The target was FAD assembly factor SdhE from an unclassified Candidatus Kentron.

Target sequence: MNEYAKLEWRCRRGMRELDLLLGRFLKSQYNSLTDVDRDLFTQFLEEPNEKIMACLLGNAIPDDRYTDLIERIRAHGVVAST

Starting antibody Fv, numbered sequentially along each chain: VH: QVQLQESGPGLVKPSETLSLTCTVSGFSQNNEFWHWVRQAPGKGLEWLGVIHGSGATDYNTPFTSRLTISVDTSKNQFSLKLSSVTAADTAVYYCARFDEHAFDHWGQGTLVTVSS VL: EIVLTQSPDFQSVTPKEKVTITCRASQSGFNDVHWYQQKPDQSPKLLIKHTSTLESGIPSRFSGSGSGTDFTLTINSLEAEDAATYYCQQLWRILITFGQGTKLEIK

Here is the predicted structure of the unmutated complex.
């Protein structure tokens, strides 16, 4: 609970589309993440908004350590195609 | 409706710890994020930090070494402790509720003066 | 790091005039801006959230607009009770930043 609430706050980047993407991912996937995945998500949220946006909403090549995480975030944040 | 009220000493000596409590009343509808914001006399607003009912906190960068925010959910209260204060910490201190991206409810504010 | 710079710092205004206050962000993050009114010796009060959405109970003479780095608050027929200091605010990453404020006084 304490860790989830901290991540929930940190998902609020002040950019509506990014906030929705990160928030949806966290809400739906937090319980299925391992401790390692949760730590990696915490690290990812420390990146600048510009990098996060480029990786999740644009076409930037992600850092190797984030590749799987970013694919999971994209998969659970982009629901409009269904 | 949510209401917030700050309380605590109005005078603190330099190098000591400033301590304030915010009492939340009215029904809180959801898990909420509670904030401290301050305003030095004649100056603008400065965000200090946030706490969630679970105890999770985040602090504005200049305050990470001196600021502790805590919560007592049984009393609907959250508190601020700011250590090693100087005259630069003289300000009106507000507690506030944050909805999505903005502060929709504010306490009345309490002036804390740091002086010998 | 985002710095919000408001303009003007101070303006002496006449009732019934249109007043425009600007807020410029040092970087574009696609973030919304929120506006607060603070009357003398009072707590801040939320006026506009998400750049242009008027908060419940706020008179329609207030409006907000903007995008990117440039945002405005407009008072479209100033009333004497609008004498106050106005602040813009953004959430950027995990930090909350306020503009330095714009003080309006009645002539």
């Amino acid at each position: 609970m304490n860790e989830y609430a901290k991540l929930e706050w940190r998902c609020r980047r002040g950019m509506r589309e990014l906030d929705l993407l990160l928030g949806r991912f966290l809400k739906s996937q937090y319980n299925s993440l391992t401790d390692v995945d949760r730590d990696l998500f915490t690290q990812f949220l420390e990146e600048p908004n510009e990098k996060i946006m480029a990786c999740l909403l644009g076409n930037a090549i992600p850092d190797d350590r984030y590749t799987d995480l970013i694919e999971r975030i994209r998969a659970h944040g982009v629901v409009a195609s269904t | 409706q949510v209401q917030l009220q700050e309380s605590g000493p109005g005078l603190v000596k330099p190098s000591e710890t400033l301590s304030l409590t915010c009492t939340v009343s009215g029904f809180s509808q959801n898990n909420e994020f509670w904030h401290w914001v301050r305003q030095a006399p004649g100056k603008g607003l400065e965000w200090l930090g946030v706490i969630h009912g679970s105890g999770a906190t985040d602090y504005n960068t200049p305050f990470t070494s001196r600021l502790t925010i805590s919560v007592d959910t049984s009393k609907n209260q959250f508190s601020l402790k700011l250590s090693s204060v100087t005259a630069a910490d003289t300000a009106v201190y507000y507690c506030a509720r944050f909805d999505e991206h903005a502060f929709d409810h504010w306490g009345q504010g309490t002036l804390v003066t740091v002086s010998s | 790091e985002i710095v919000l710079t408001q303009s003007p710092d101070f303006q002496s205004v006449t009732p019934k005039e249109k007043v425009t206050i600007t807020c410029r962000a040092s970087q574009s993050g696609f973030n919304d801006v929120h506006w607060y009114q603070q009357k003398p010796d009072q707590s801040p009060k939320l006026l506009i959230k998400h750049t242009s959405t008027l908060e419940s109970g706020i008179p329609s003479r207030f409006s907000g607009s903007g995008s990117g780095t440039d945002f405005t608050l407009t008072i479209n027929s100033l009333e004497a009770e609008d004498a106050a200091t106005y602040y813009c605010q953004q959430l950027w990453r995990i930090l909350i930043t306020f503009g330095q404020g714009t003080k309006l006084e009645i002539k």

Every structure and binding outcome here was computed rather than measured.

## Variant 1: heavy 33, light 31

Let's talk about heavy Phe33 to His with light Asn31 to Tyr. The pair left predicted binding about the same, so the starting design remained the baseline. In CDR-H1, Phe33 had rested against target Glu8, Trp9 and Arg12, while Asn31 in CDR-L1 had hydrogen-bonded to the backbone of target Arg13 and Gly14. Neither replacement could be placed reliably, leaving the tie unexplained.

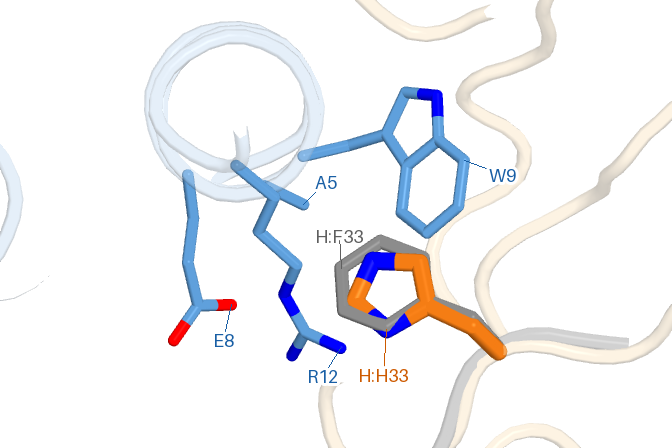
Heavy Phe33 to His near target Glu8, Trp9 and Arg12, with the old side chain gray, the new one orange and target residues blue. Only one of the repeated predictions is pictured each time, with dashes for its possible hydrogen bonds; the text goes by what most predictions agree on, which may be fewer bonds.

## Variant 2: heavy 52 and 99

The form with heavy His52 to Tyr and heavy Asp99 to Arg was predicted to bind worse than the baseline. His52 in CDR-H2 had touched target Ala5, and the backbone of Asp99 in CDR-H3 had hydrogen-bonded to target Arg12. A positive charge near that arginine may have been unfavorable, but the new geometry was uncertain and neither change was tested alone.

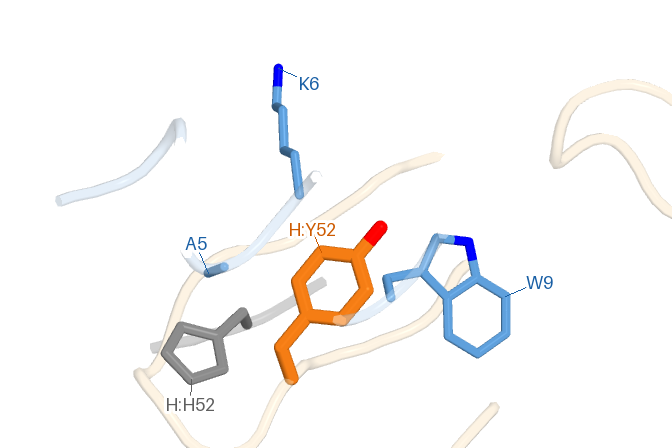
Heavy His52 to Tyr beside target Ala5, Lys6 and Trp9.

## Variant 3: heavy 54, light 91

For heavy Ser54 to Gly with light Leu91 to Thr, predicted affinity went down. Ser54 had contacted target Asn2, and Leu91 in CDR-L3 had lain against target Trp9, Arg12 and Gly14. Smaller residues could have given up that packing, though no dependable model showed it.

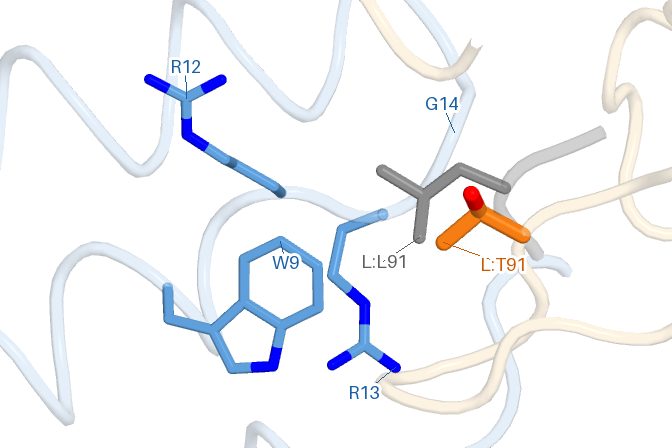
Light Leu91 to Thr among target Trp9, Arg12, Arg13 and Gly14.

## Variant 4: heavy 54, light 92

Take heavy Ser54 to Gln with light Trp92 to Gln. Predicted binding hardly moved. Gln54 added a hydrogen bond to target Asn2, while light Asn31 lost its packing against target Gly14. Light 92 only grazed the target as either residue, suggesting the large ring contributed little.

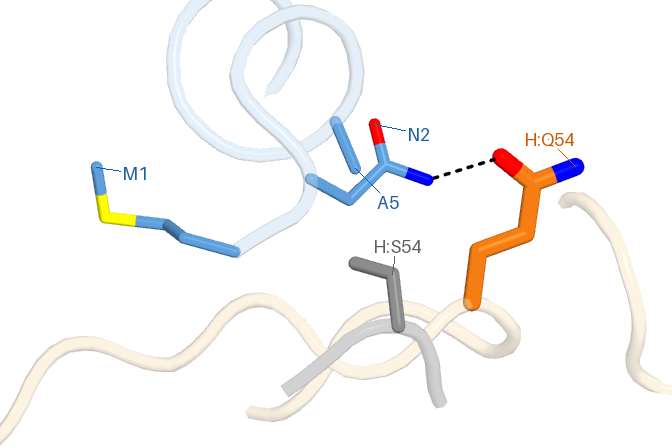
Heavy Ser54 to Gln near target Met1, Asn2 and Ala5.

## Variant 5: heavy 98 and 101

Against the target, the form with heavy Phe98 to Asp and heavy His101 to Asn performed far better in the predictions and became the baseline. Heavy 98 traded packing against target Trp9 for a salt bridge with target Arg12. Asn101 kept the histidine's hydrogen bond to target Asp19 and also bonded to Arg12.

Nearby, heavy Glu100 gained a salt bridge with target Arg16, and light Asn31 paired backbones with target Gly14. Heavy Asp99 lost its bond to Arg12, and light Phe30 shifted from target Met15 and Met53 to Gly14. A more acidic, polar CDR-H3 probably suited this arginine-rich surface, with the credit belonging to the pair.

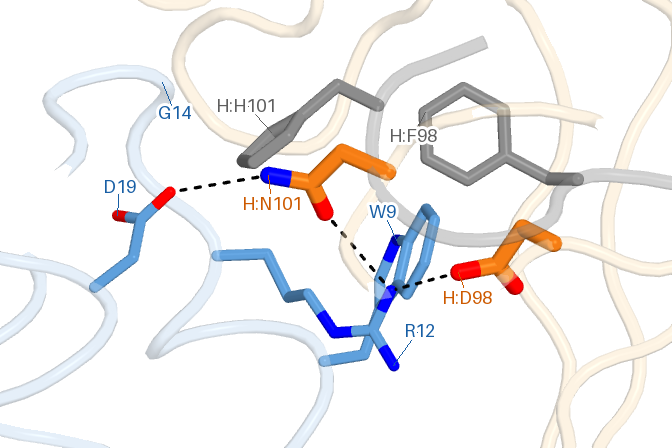
Heavy Phe98 to Asp and His101 to Asn with target Trp9, Arg12, Gly14 and Asp19.

## Variant 6: heavy 101, light 31

With heavy Asn101 to Glu and light Asn31 to Gly, computed affinity fell sharply. Glu101 still touched target Arg12, but lost the hydrogen bonds and brought negative charge close to target Asp19. Asn31 had bonded to target Glu17 and the backbone of Gly14 and Arg16, whereas glycine scarcely reached the surface. Repulsion and lost bonds could both have contributed.

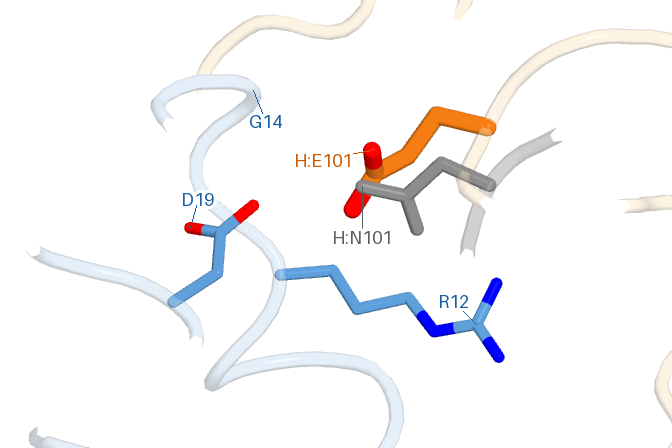
Heavy Asn101 to Glu near target Arg12, Gly14 and Asp19.

## Variant 7: light 31

Let's talk about light Asn31 to Tyr on its own. It hurt predicted binding. Tyrosine lay against target Gly14 and Met15 and hydrogen-bonded to target Asn49, but that apparently did not repay the loss of asparagine's bonds to target Gly14, Arg16 and Glu17.

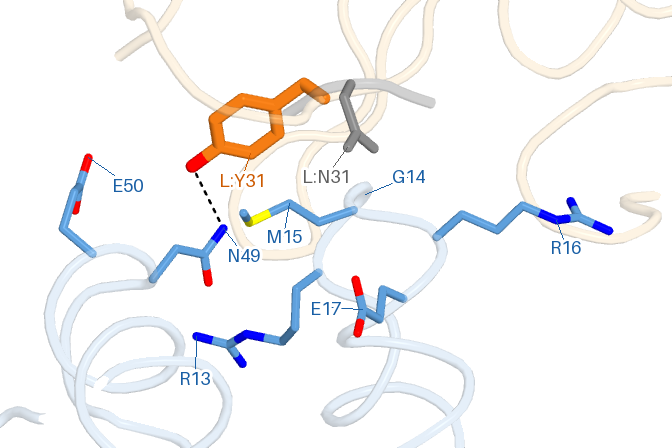
Light Asn31 to Tyr beside target Gly14, Met15, Arg16, Glu17 and Asn49.

## Variant 8: heavy 98

The heavy Asp98 to Ser form was predicted to perform worse than the baseline. Short, neutral serine lost the salt bridge with target Arg12 and merely brushed target Trp9. This single change suggested that the carboxylate itself mattered.

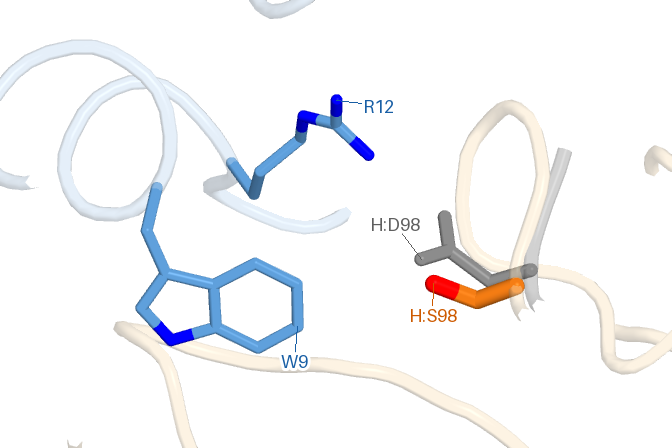
Heavy Asp98 to Ser with target Trp9 and Arg12.

## Variant 9: light 96

For light Ile96 to Met, the affinity prediction came back flat. Both hydrophobic side chains made only glancing contact with target Trp9, so this CDR-L3 swap probably had little to gain or lose.

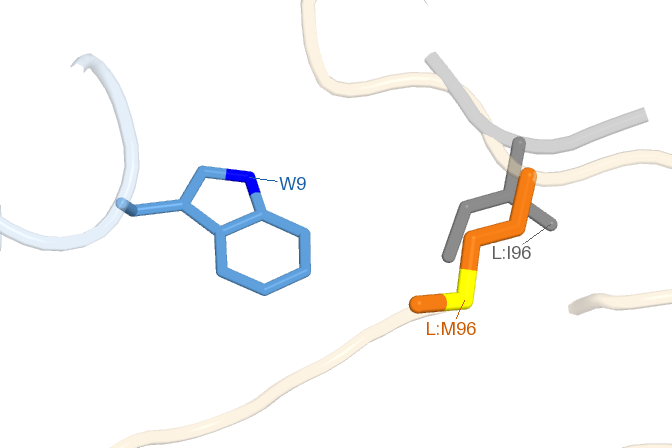
Light Ile96 to Met near target Trp9.

## Variant 10: heavy 56

Consider heavy Ala56 to Tyr. It helped predicted binding and was carried into the baseline. From CDR-H2, alanine had reached only target Lys6, while tyrosine covered target Ala5, Lys6 and Trp9. The broad ring likely filled space along this helix face that a methyl group could not.

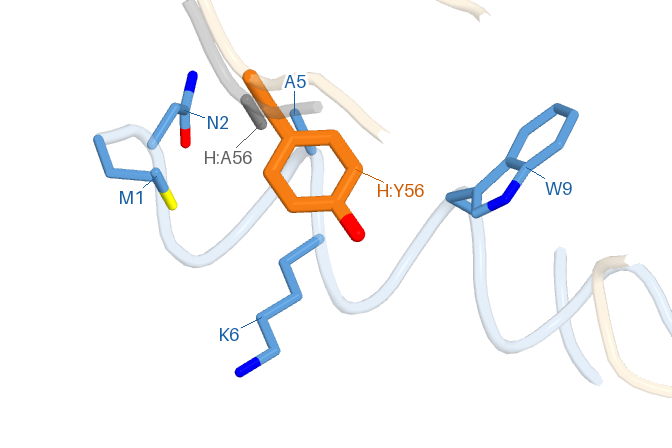
Heavy Ala56 to Tyr alongside target Ala5, Lys6 and Trp9.

## Variant 11: heavy 100, light 32

The form with heavy Glu100 to Ser and light Asp32 to Arg was modelled to bind far worse than the baseline. Ser100 lost the salt bridge with target Arg16. Arg32 put positive charge beside that same arginine and gave up aspartate's backbone hydrogen bond to target Gly14. Heavy Asn101 also lost its bond to target Asp19. Although Asp32 had sat near the like-charged Asp19, removing both acids around Arg16 probably outweighed any relief.

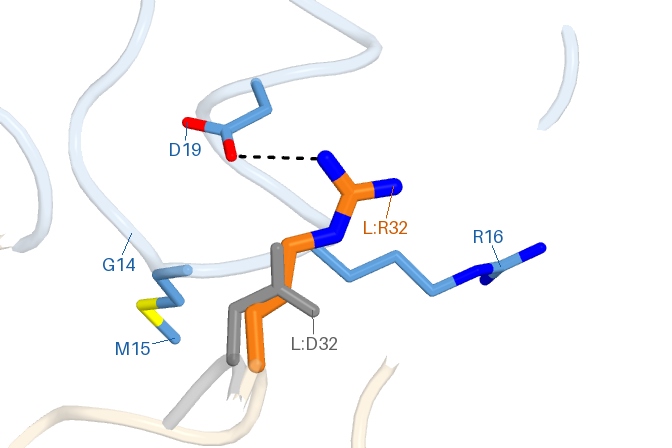
Light Asp32 to Arg near target Gly14, Arg16 and Asp19.

## Variant 12: light 31

With light Asn31 to Trp, predicted affinity held about level. Asparagine's hydrogen bonds disappeared, but the indole spread over target Arg13, Gly14, Met15, Leu18, Asn49 and Met53. That wider packing may have compensated where tyrosine's had fallen short. The baseline kept Asn31.

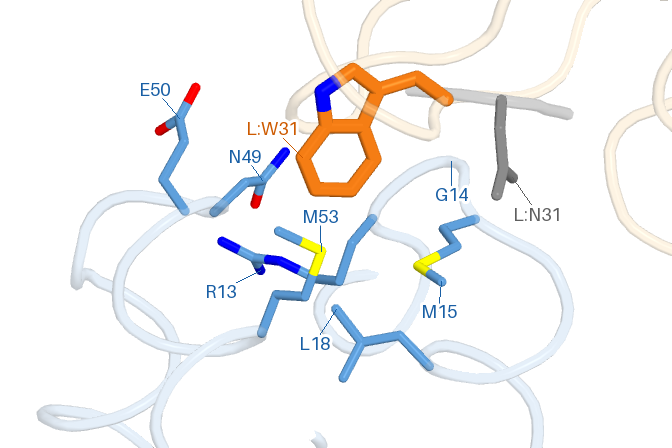
Light Asn31 to Trp among target Gly14, Met15, Leu18, Asn49 and Met53.

## Variant 13: light 92

Let's look at light Trp92 to Ser. It made little difference to predicted binding. Both residues only skimmed target Arg13 and Asn49, again suggesting that bulk was unnecessary here.

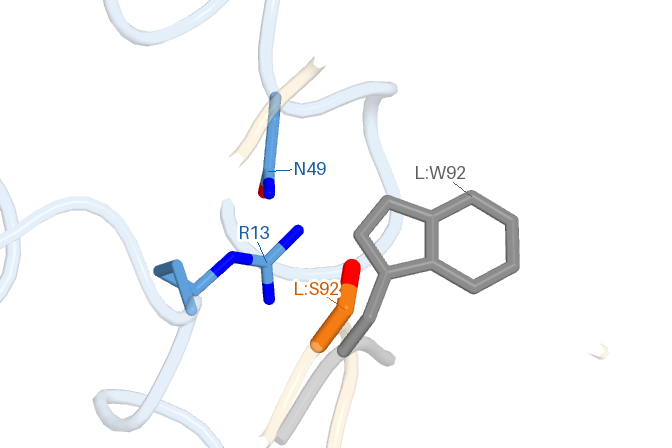
Light Trp92 to Ser near target Arg13 and Asn49.

## Variant 14: heavy 33, light 96

The form with heavy Phe33 to Val and light Ile96 to Leu was predicted to perform on a par with the baseline. Valine gave up the ring's packing against target Glu8, Trp9 and Arg12, and light 96 lost its faint contact with Trp9. Neighbors may have made up the difference: heavy Trp47 and His52 now met target Trp9, and His52 hydrogen-bonded to target Glu8.

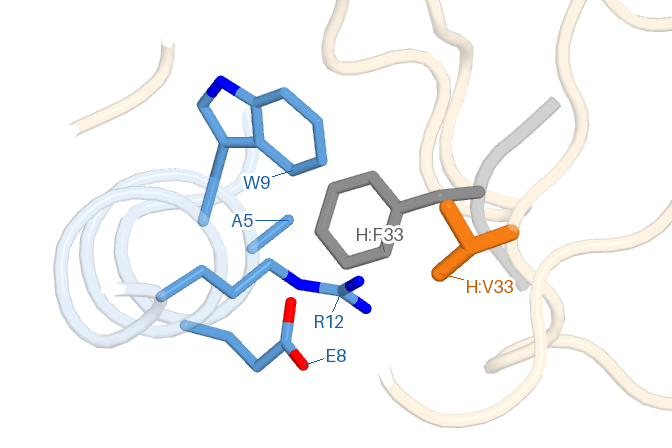
Heavy Phe33 to Val beside target Glu8, Trp9 and Arg12.

## Variant 15: heavy 35, light 31

For heavy His35 to Ile with light Asn31 to Lys, expected affinity dropped. His35 in CDR-H1 had pressed against target Trp9, which isoleucine hardly reached, and heavy Asp58 lost hold of that ring too. Lys31 gave up asparagine's hydrogen bonds and only brushed target Gly14. Either change could have been responsible.

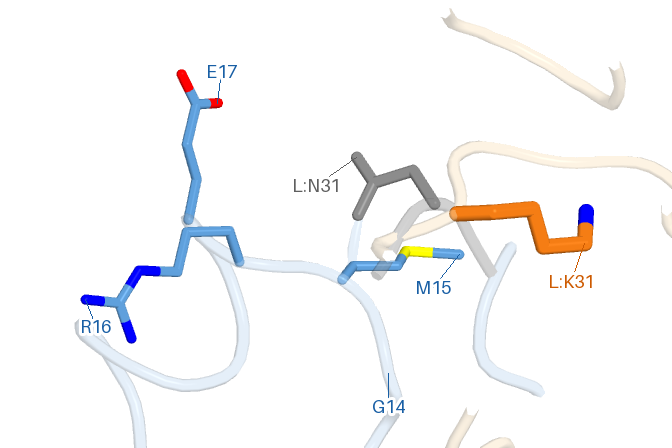
Light Asn31 to Lys near target Gly14, Met15, Arg16 and Glu17.

## The resulting design

The best design carried heavy Phe98 to Asp, His101 to Asn and Ala56 to Tyr. It was predicted to bind far better than the start, with moderate confidence in the modelled interface.

Final sequence: VH: QVQLQESGPGLVKPSETLSLTCTVSGFSQNNEFWHWVRQAPGKGLEWLGVIHGSGYTDYNTPFTSRLTISVDTSKNQFSLKLSSVTAADTAVYYCARDDENAFDHWGQGTLVTVSS VL: EIVLTQSPDFQSVTPKEKVTITCRASQSGFNDVHWYQQKPDQSPKLLIKHTSTLESGIPSRFSGSGSGTDFTLTINSLEAEDAATYYCQQLWRILITFGQGTKLEIK

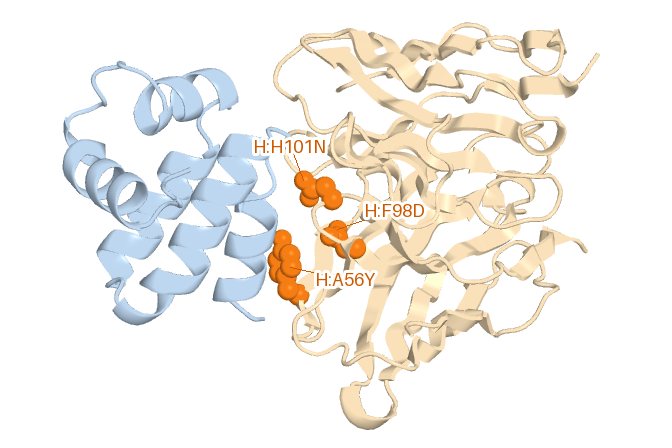
The whole final complex, with the target pale blue, the binder pale orange and side chains that differ from the start as orange spheres.

The predictions favored acidic side chains facing the target's arginines: heavy Asp98 for Arg12 and probably heavy Glu100 and light Asp32 around Arg16. Neutral heavy Asn101 appeared well suited to linking target Arg12 and Asp19, though it was never changed alone. Along the target's Gly14 loop, light 31 did best with asparagine's hydrogen bonds or tryptophan's broad packing. The helix bearing target Trp9 favored tyrosine over alanine at heavy 56, with heavy His35 and light Leu91 also packing there.

Light 92 and 96 were tolerant, as was heavy 33 in paired changes. The predictions argued against Ser at heavy 98 and Tyr at light 31. On paired evidence only, they also discouraged Gly or Lys at light 31, an acid at heavy 101, arginine facing target Arg12 or Arg16, and giving up the Trp9 packing of heavy 35 or light 91.